The starting design is a 71-residue minibinder set against BcerKBAB4_4222, an uncharacterized methyltransferase from Bacillus mycoides.

Target sequence: MGTEFNGLFDEWAHTYDSFVQGEDIQYKEVFAHYEDILEDVVNKSFGNVLEFGVGTGNLTNKLLLAGRTVYGIEPSREMRTIAKEKLPKEFSITEGDFLSFEVPNSIDTIVSTYAFHHLTDDEKDVAIAKYSQLLNKGGKIVFADTIFADQDAYDKTVEAAKQRGFHQLANDLQTEYYTRIPIMQSIFENNGFHVTFTRLNHFVWVMEATKQ

Starting binder: GGYSFNIGDLKPLVMYLFMKNLPDIFENNKGLSPEEKAKKFVEKQKDKFAEKQLQKVYRFALALVKAYEAQ

Modelled complex:
Amino acid sequence: MGTEFNGLFDEWAHTYDSFVQGEDIQYKEVFAHYEDILEDVVNKSFGNVLEFGVGTGNLTNKLLLAGRTVYGIEPSREMRTIAKEKLPKEFSITEGDFLSFEVPNSIDTIVSTYAFHHLTDDEKDVAIAKYSQLLNKGGKIVFADTIFADQDAYDKTVEAAKQRGFHQLANDLQTEYYTRIPIMQSIFENNGFHVTFTRLNHFVWVMEATKQ
Amino acid sequence: GGYSFNIGDLKPLVMYLFMKNLPDIFENNKGLSPEEKAKKFVEKQKDKFAEKQLQKVYRFALALVKAYEAQ
């Protein structure tokens, strides 16, 4: 039953990839060192992990393999279905988002990759305030996402994407809520965290915050 | 609205939705162009995606319709 469809699906996926190759090229640098970025987040995590934006479960799987207990939050029913097919049967992901979620236990680390830019800076502040109340002293937030050192870095990156003909990337950079390090640092510090920012590729930084 | 997805999640999500909706796309829209089929598919799924991503979803959907019909 699925075998007949698997062969056809594999052929479609190959043809599909050739049609969208141009868009994948635009985001190549955004996903540079992707596996290393996921491993960095895993290595910075401990204990009971709350993951926002499970997606297809790539980070989730690495967290589970590293021996973490993971509570996944994913707003999309369809993405939860895809993740459940990939992840161990006992793993349970639930509906929610960065601002509205329920957890059944204490949380030691909160993680997310490639998702936090969907929130405005004001919404980011609300989220971090919520996480500060959830975490105990020594608890961590470890987020990897595209952020910019400052406004000049943002402006140059948008202009470079336009000059390279990467118009979908340029549009994405201008319509999502990518933040700047000074703003994000203030949000973390005002909510009781010490934070460090480490660049992992041309776009993505890891933000490692520890509740004081 | 819907949710914004990074490209690494958007592509498999569109593929998943496409595969689950094959009868609707091809049986219910017989005689329509690939572009019209893709547009109707996106219209039915649009609440799952942020407005700003719908053009990207359309391009993925159109590629899938064309690949399916080329067989």

The binder's opening loop lies against target Pro75, Ser76 and His118. Helix 1 runs from target Tyr27 and Phe31 toward Phe9 and Trp12, with binder Lys11 forming salt bridges to target Asp17 and Asp24. Helix 3 stretches from target Glu176 past Phe19 to Trp12. All structures and outcomes here are computed rather than measured, with each effect drawn from a comparison of predicted interfaces. Mutations always refer to the binder, and each variant is built on the current lead, the best design so far.

The first variant combines Ile7→Tyr, Gly8→Lys and Tyr68→Met, which render the binder far stickier toward the target in the prediction. In helix 1, Tyr7 keeps isoleucine's contacts with target Tyr27 and Phe31, reaches Glu23, and hydrogen-bonds to the side chain and backbone of Asp24. Where Gly8 only grazes target Phe31, Lys8 rests against both Phe31 and Tyr34. In helix 3, Met68 takes over the contact with target Trp12. The added helix 1 contacts plausibly explain the gain, and all three mutations are carried forward.

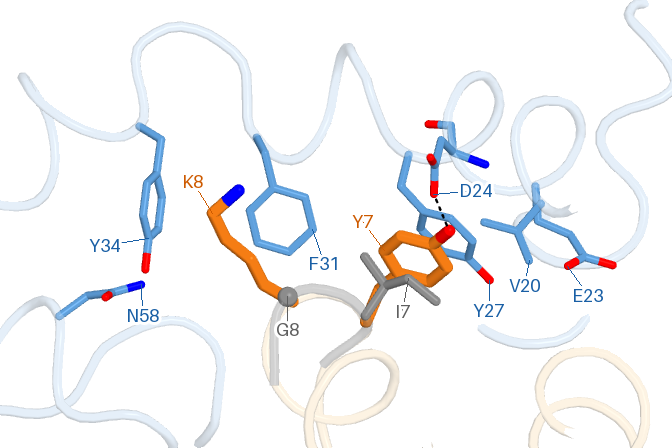
Ile7→Tyr and Gly8→Lys, with old side chains in gray, new ones in orange, and target residues including Asp24, Tyr27, Phe31 and Tyr34 in blue. Here and below, any dashes link polar atoms that lie close in one sampled model; the text follows the consensus of the predictions, so the two can differ.

Tyr7→Ile with Met68→Tyr likely leaves predicted complex formation about the same. The hydrogen bonds to target Asp24 disappear, while position 68 stays on target Trp12. This variant differs from the start only by Lys8, so that residue appears sufficient for most of the earlier gain, perhaps because its long hydrocarbon stem covers rings that glycine leaves exposed. The current lead keeps Tyr7 and Met68.

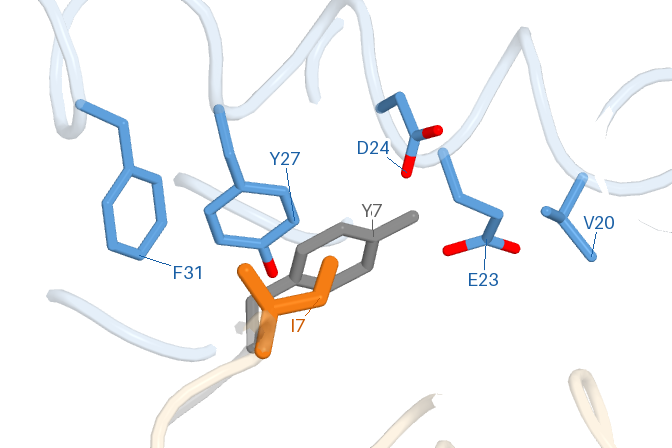
Tyr7→Ile beside target Glu23, Asp24, Tyr27 and Phe31.

With Pro12→Ile and Met19→Lys included, the binder is expected to outbind the current lead. Ile12 touches target Thr56, as proline does, while position 19 keeps target Phe9 and trades Trp12 for Asn6. These contacts offer no clear explanation. Replacing proline restores a backbone NH and may steady helix 1, but the two effects cannot be separated. Both mutations join the current lead.

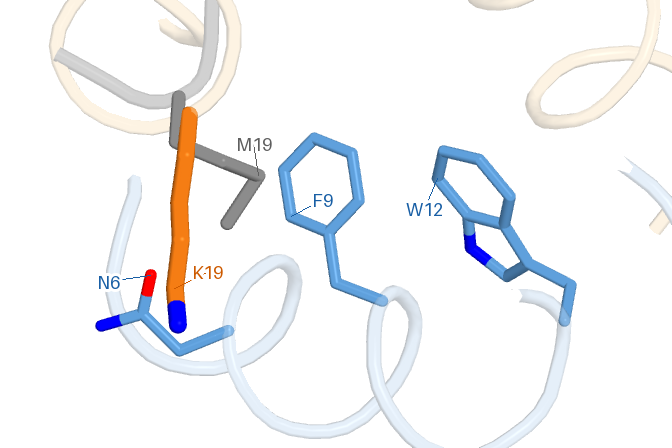
Met19→Lys near target Asn6, Phe9 and Trp12.

Judged against the current lead, Tyr7→Ile, Lys19→Pro and Met68→Tyr confer greatly diminished predicted binding. The binder cannot be placed reliably, so there are no new contacts to interpret. Proline is the natural suspect, since it can break helix 1, although the other mutations may contribute. None is kept.

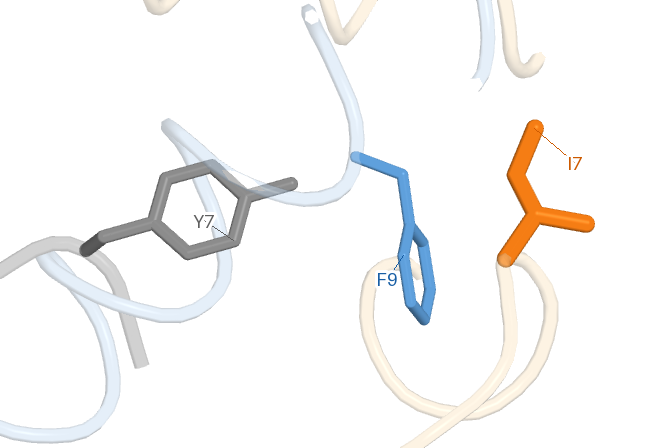
Tyr7→Ile with target Phe9, the old binder superimposed on the new pose.

Phe5→Tyr and Phe60→Ile render the modelled binder about as sticky as before. In the opening loop, Tyr5 holds on to target Met79 but loses Ser76. In helix 3, Ile60 meets target Val20 just as phenylalanine does, suggesting that this nonpolar contact needs no ring. The current lead stands.

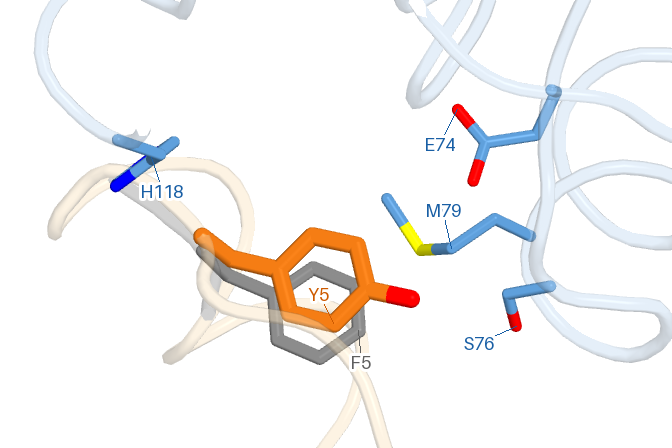
Phe5→Tyr among target Glu74, Ser76, Met79 and His118.

Tyr7→Asp, Phe60→Trp and Gln71→Tyr are predicted to strongly disfavor complex formation. Asp7 gives up tyrosine's packing and hydrogen bonds and puts a negative charge near target Asp24. Trp60 spreads from target Val20 onto Tyr16 and Phe19, and the terminal Tyr71 adds target Leu8 and a hydrogen bond to Glu11 while keeping Trp12. Charge repulsion may outweigh these additions, or the larger rings may shift the fit. The variant is dropped.

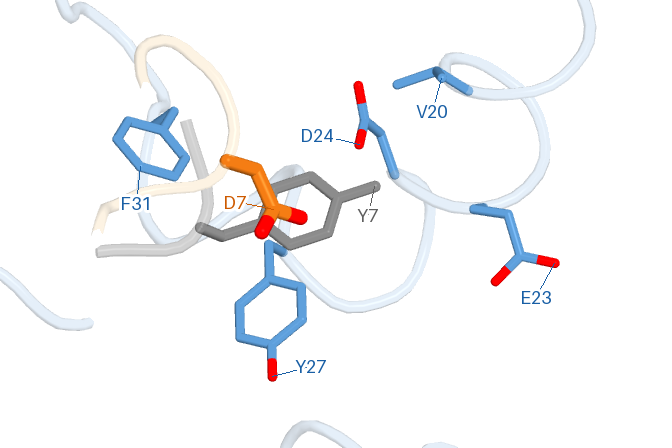
Tyr7→Asp beside target Glu23, Asp24 and Tyr27.

As long as Ala67→Phe is included, the binder is expected to underperform the current lead. The helix 3 alanine fits against target Thr15 and Phe19, whereas phenylalanine exchanges Thr15 for Trp12. Along the same helix, binder Arg59, Phe60 and Ala63 lose their respective contacts with target Gln168, Val20 and Tyr16. With only one mutation in play, a reasonable inference is that its bulk nudges the helix out of place. Ala67 stays.

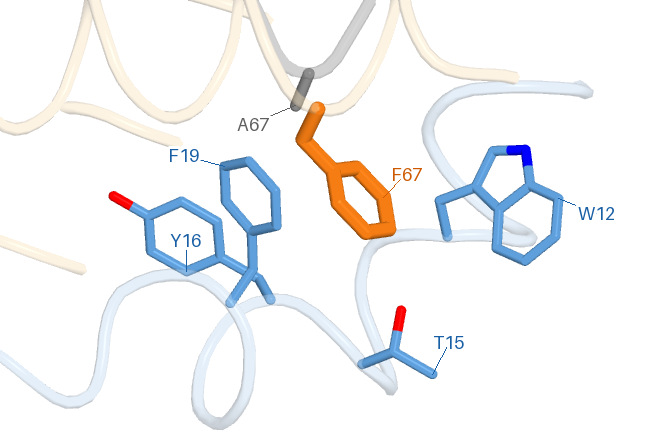
Ala67→Phe with target Trp12, Thr15, Tyr16 and Phe19.

Compared with the current lead, Lys19→Val and Lys56→His confer essentially no change in computed binding. Position 19 moves from target Asn6 and Phe9 to target Phe5 and Trp12. In helix 3, Lys56 has a hydrogen bond to target Tyr27 and a salt bridge to Asp172, while His56 hydrogen-bonds to target Glu23 and Asp172 and leans on Gln168. The exchanges may roughly balance, and neither is adopted.

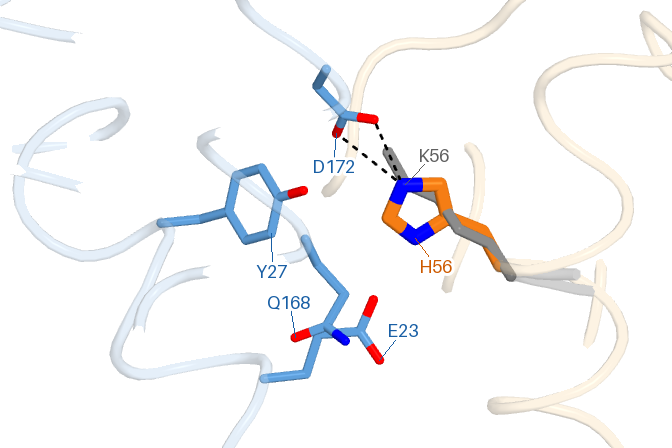
Lys56→His among target Glu23, Tyr27, Gln168 and Asp172.

Tyr7→Ile, Leu22→Lys and Met68→Tyr make the binder less sticky in the prediction. Ile7 lacks the hydrogen bonds to target Asp24, and Tyr68 retains target Trp12 but not Leu8. Position 22, in helix 1, leaves target Phe5 and brings a charge alongside Trp12. Any of these could cost something, and the current lead is unchanged.

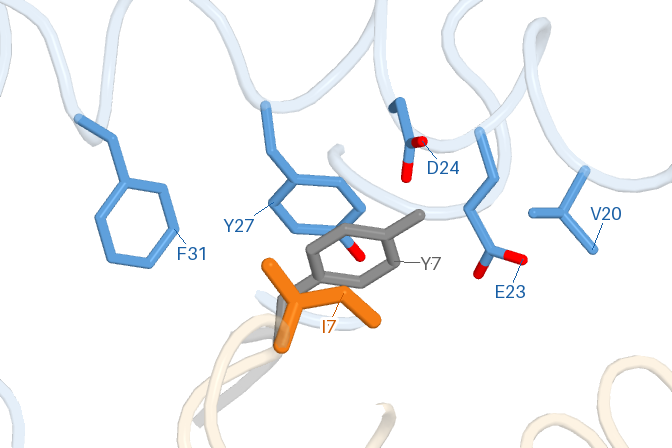
Tyr7→Ile near target Asp24, Tyr27 and Phe31.

Tyr7→Ile paired with Lys8→Leu likely disfavors formation of the modelled complex. Leu8 covers target Phe31 and Tyr34 as lysine does, but Ile7 loses target Asp24, and binder Lys11 loses both salt bridges. A looser hold on this acidic patch may explain the decline. Neither mutation is retained.

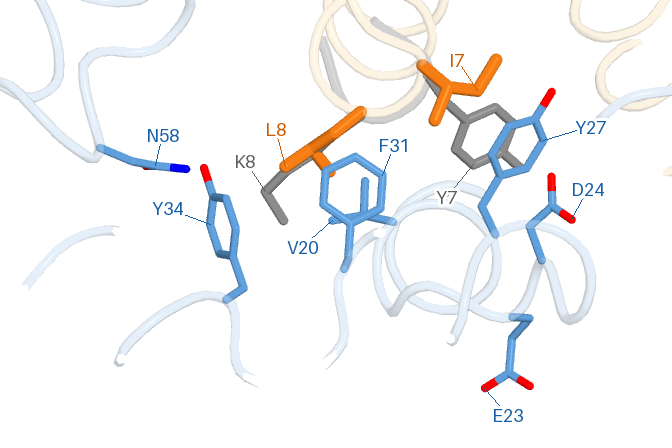
Tyr7→Ile and Lys8→Leu with target Asp24, Tyr27, Phe31 and Tyr34.

Carrying Tyr7→Met, Lys11→Arg and Phe18→Trp, all in helix 1, the binder is predicted to fall short of the current lead. Arg11 preserves the salt bridges to target Asp17 and Asp24, and Trp18 reaches target Trp12 where phenylalanine has no consistent partner. Met7, however, keeps only target Tyr27 from tyrosine's contacts. That loss is a plausible cause, though not an isolated one, and the variant is set aside.

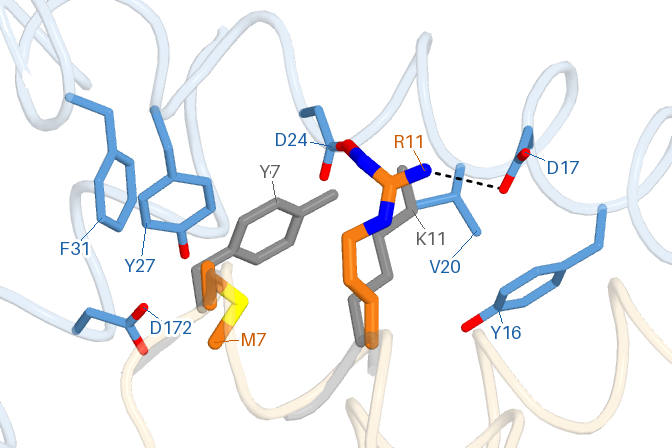
Lys11→Arg and Tyr7→Met with target Tyr16, Asp17, Asp24 and Tyr27.

Tried again and judged against the current lead, Tyr7→Ile and Met68→Tyr confer diminished predicted binding. Tyr68 maintains the contacts with target Leu8 and Trp12, but Ile7 forfeits the hydrogen bonds to target Asp24, and binder Lys11 loses its bridge to target Asp17. The same pair is neutral in the design without Ile12 and Lys19, so its effect appears to depend on the rest of helix 1. Tyr7 and Met68 remain.

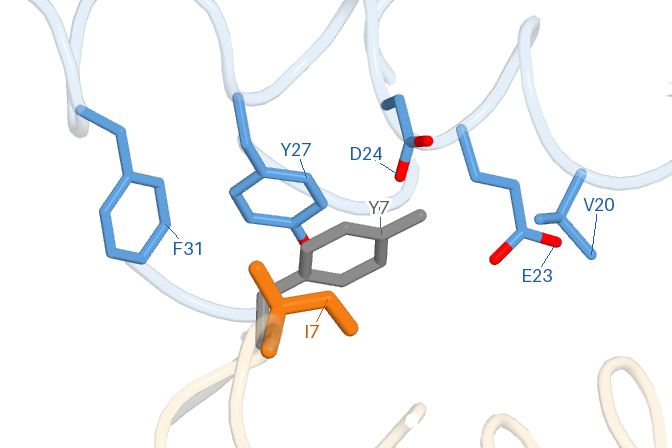
Tyr7→Ile alongside target Val20, Glu23, Asp24, Tyr27 and Phe31.

Tyr7→Ser, Lys19→Val and Glu27→Leu leave the modelled binder roughly as sticky as the current lead. Ser7 touches only target Tyr27, Val19 keeps target Phe9 and swaps Asn6 for Trp12, and binder position 27 makes no lasting contact either way. The contacts do not explain why losing tyrosine is tolerated here, though the other mutations may compensate. The current lead is kept.

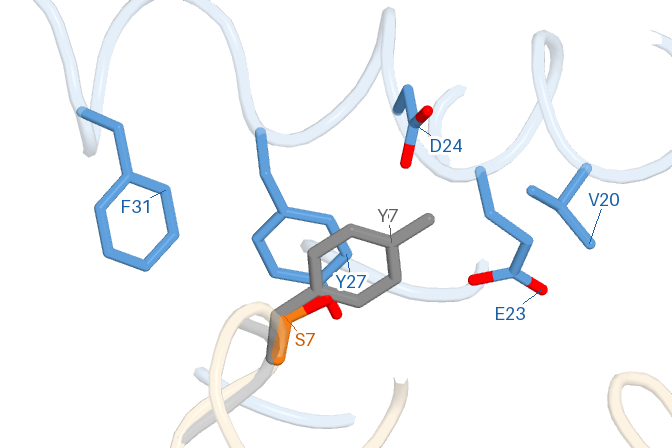
Tyr7→Ser beside target Asp24, Tyr27 and Phe31.

Arg59→Thr is predicted to favor complex formation. In helix 3, arginine forms a salt bridge with target Glu23 and touches Gln168, whereas threonine simply rests against Glu23. Binder Lys56 picks up target Gln168 while losing its hydrogen bond to Tyr27, and binder Ile12 gains target Ile82. Perhaps the shorter side chain lets the surfaces settle together in a way that is worth more than the salt bridge. Thr59 is carried forward.

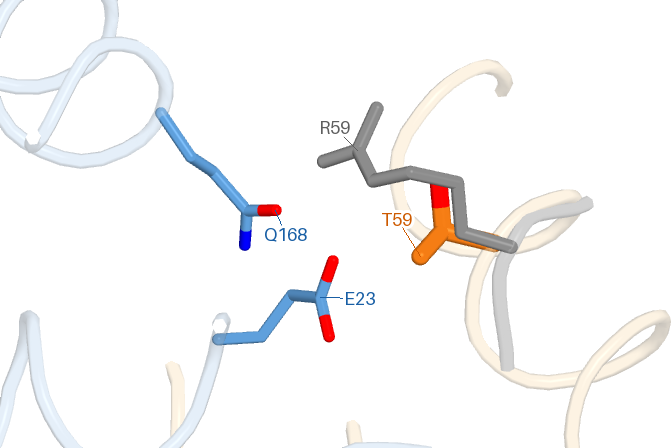
Arg59→Thr with target Glu23 and Gln168.

This variant is the best overall, combining Ile7→Tyr, Gly8→Lys, Pro12→Ile, Met19→Lys, Arg59→Thr and Tyr68→Met. Its interface is confidently modelled, and its predicted binding is far better than that of the start.

Final binder: GGYSFNYKDLKILVMYLFKKNLPDIFENNKGLSPEEKAKKFVEKQKDKFAEKQLQKVYTFALALVKAMEAQ

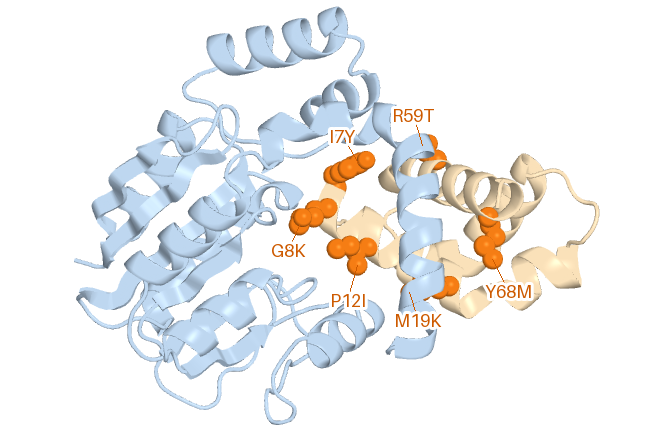
The final complex, with the target in pale blue, the binder in pale orange, and side chains that differ from the start as orange spheres.

Against this target, the predictions favor a helix 1 that serves both aromatic and acidic surfaces. The clearest evidence supports lysine at binder position 8, lying across target Phe31 and Tyr34. Beside it, the favored design has a positive charge at 11 facing target Asp17 and Asp24, and a hydrogen-bonding tyrosine at 7, whose replacement usually, though not always, accompanies a decline. Ile12 and Lys19 are favored as a pair, with valine also tolerated at 19 in the combinations tried.

On helix 3, the predictions prefer compact side chains, alanine at 67 and threonine at 59, while the contacts at 56 suit a hydrogen-bond donor facing target Asp172. They argue against bulk at 67 and, less directly, against proline within helix 1 or a negative charge at 7 next to target Asp24.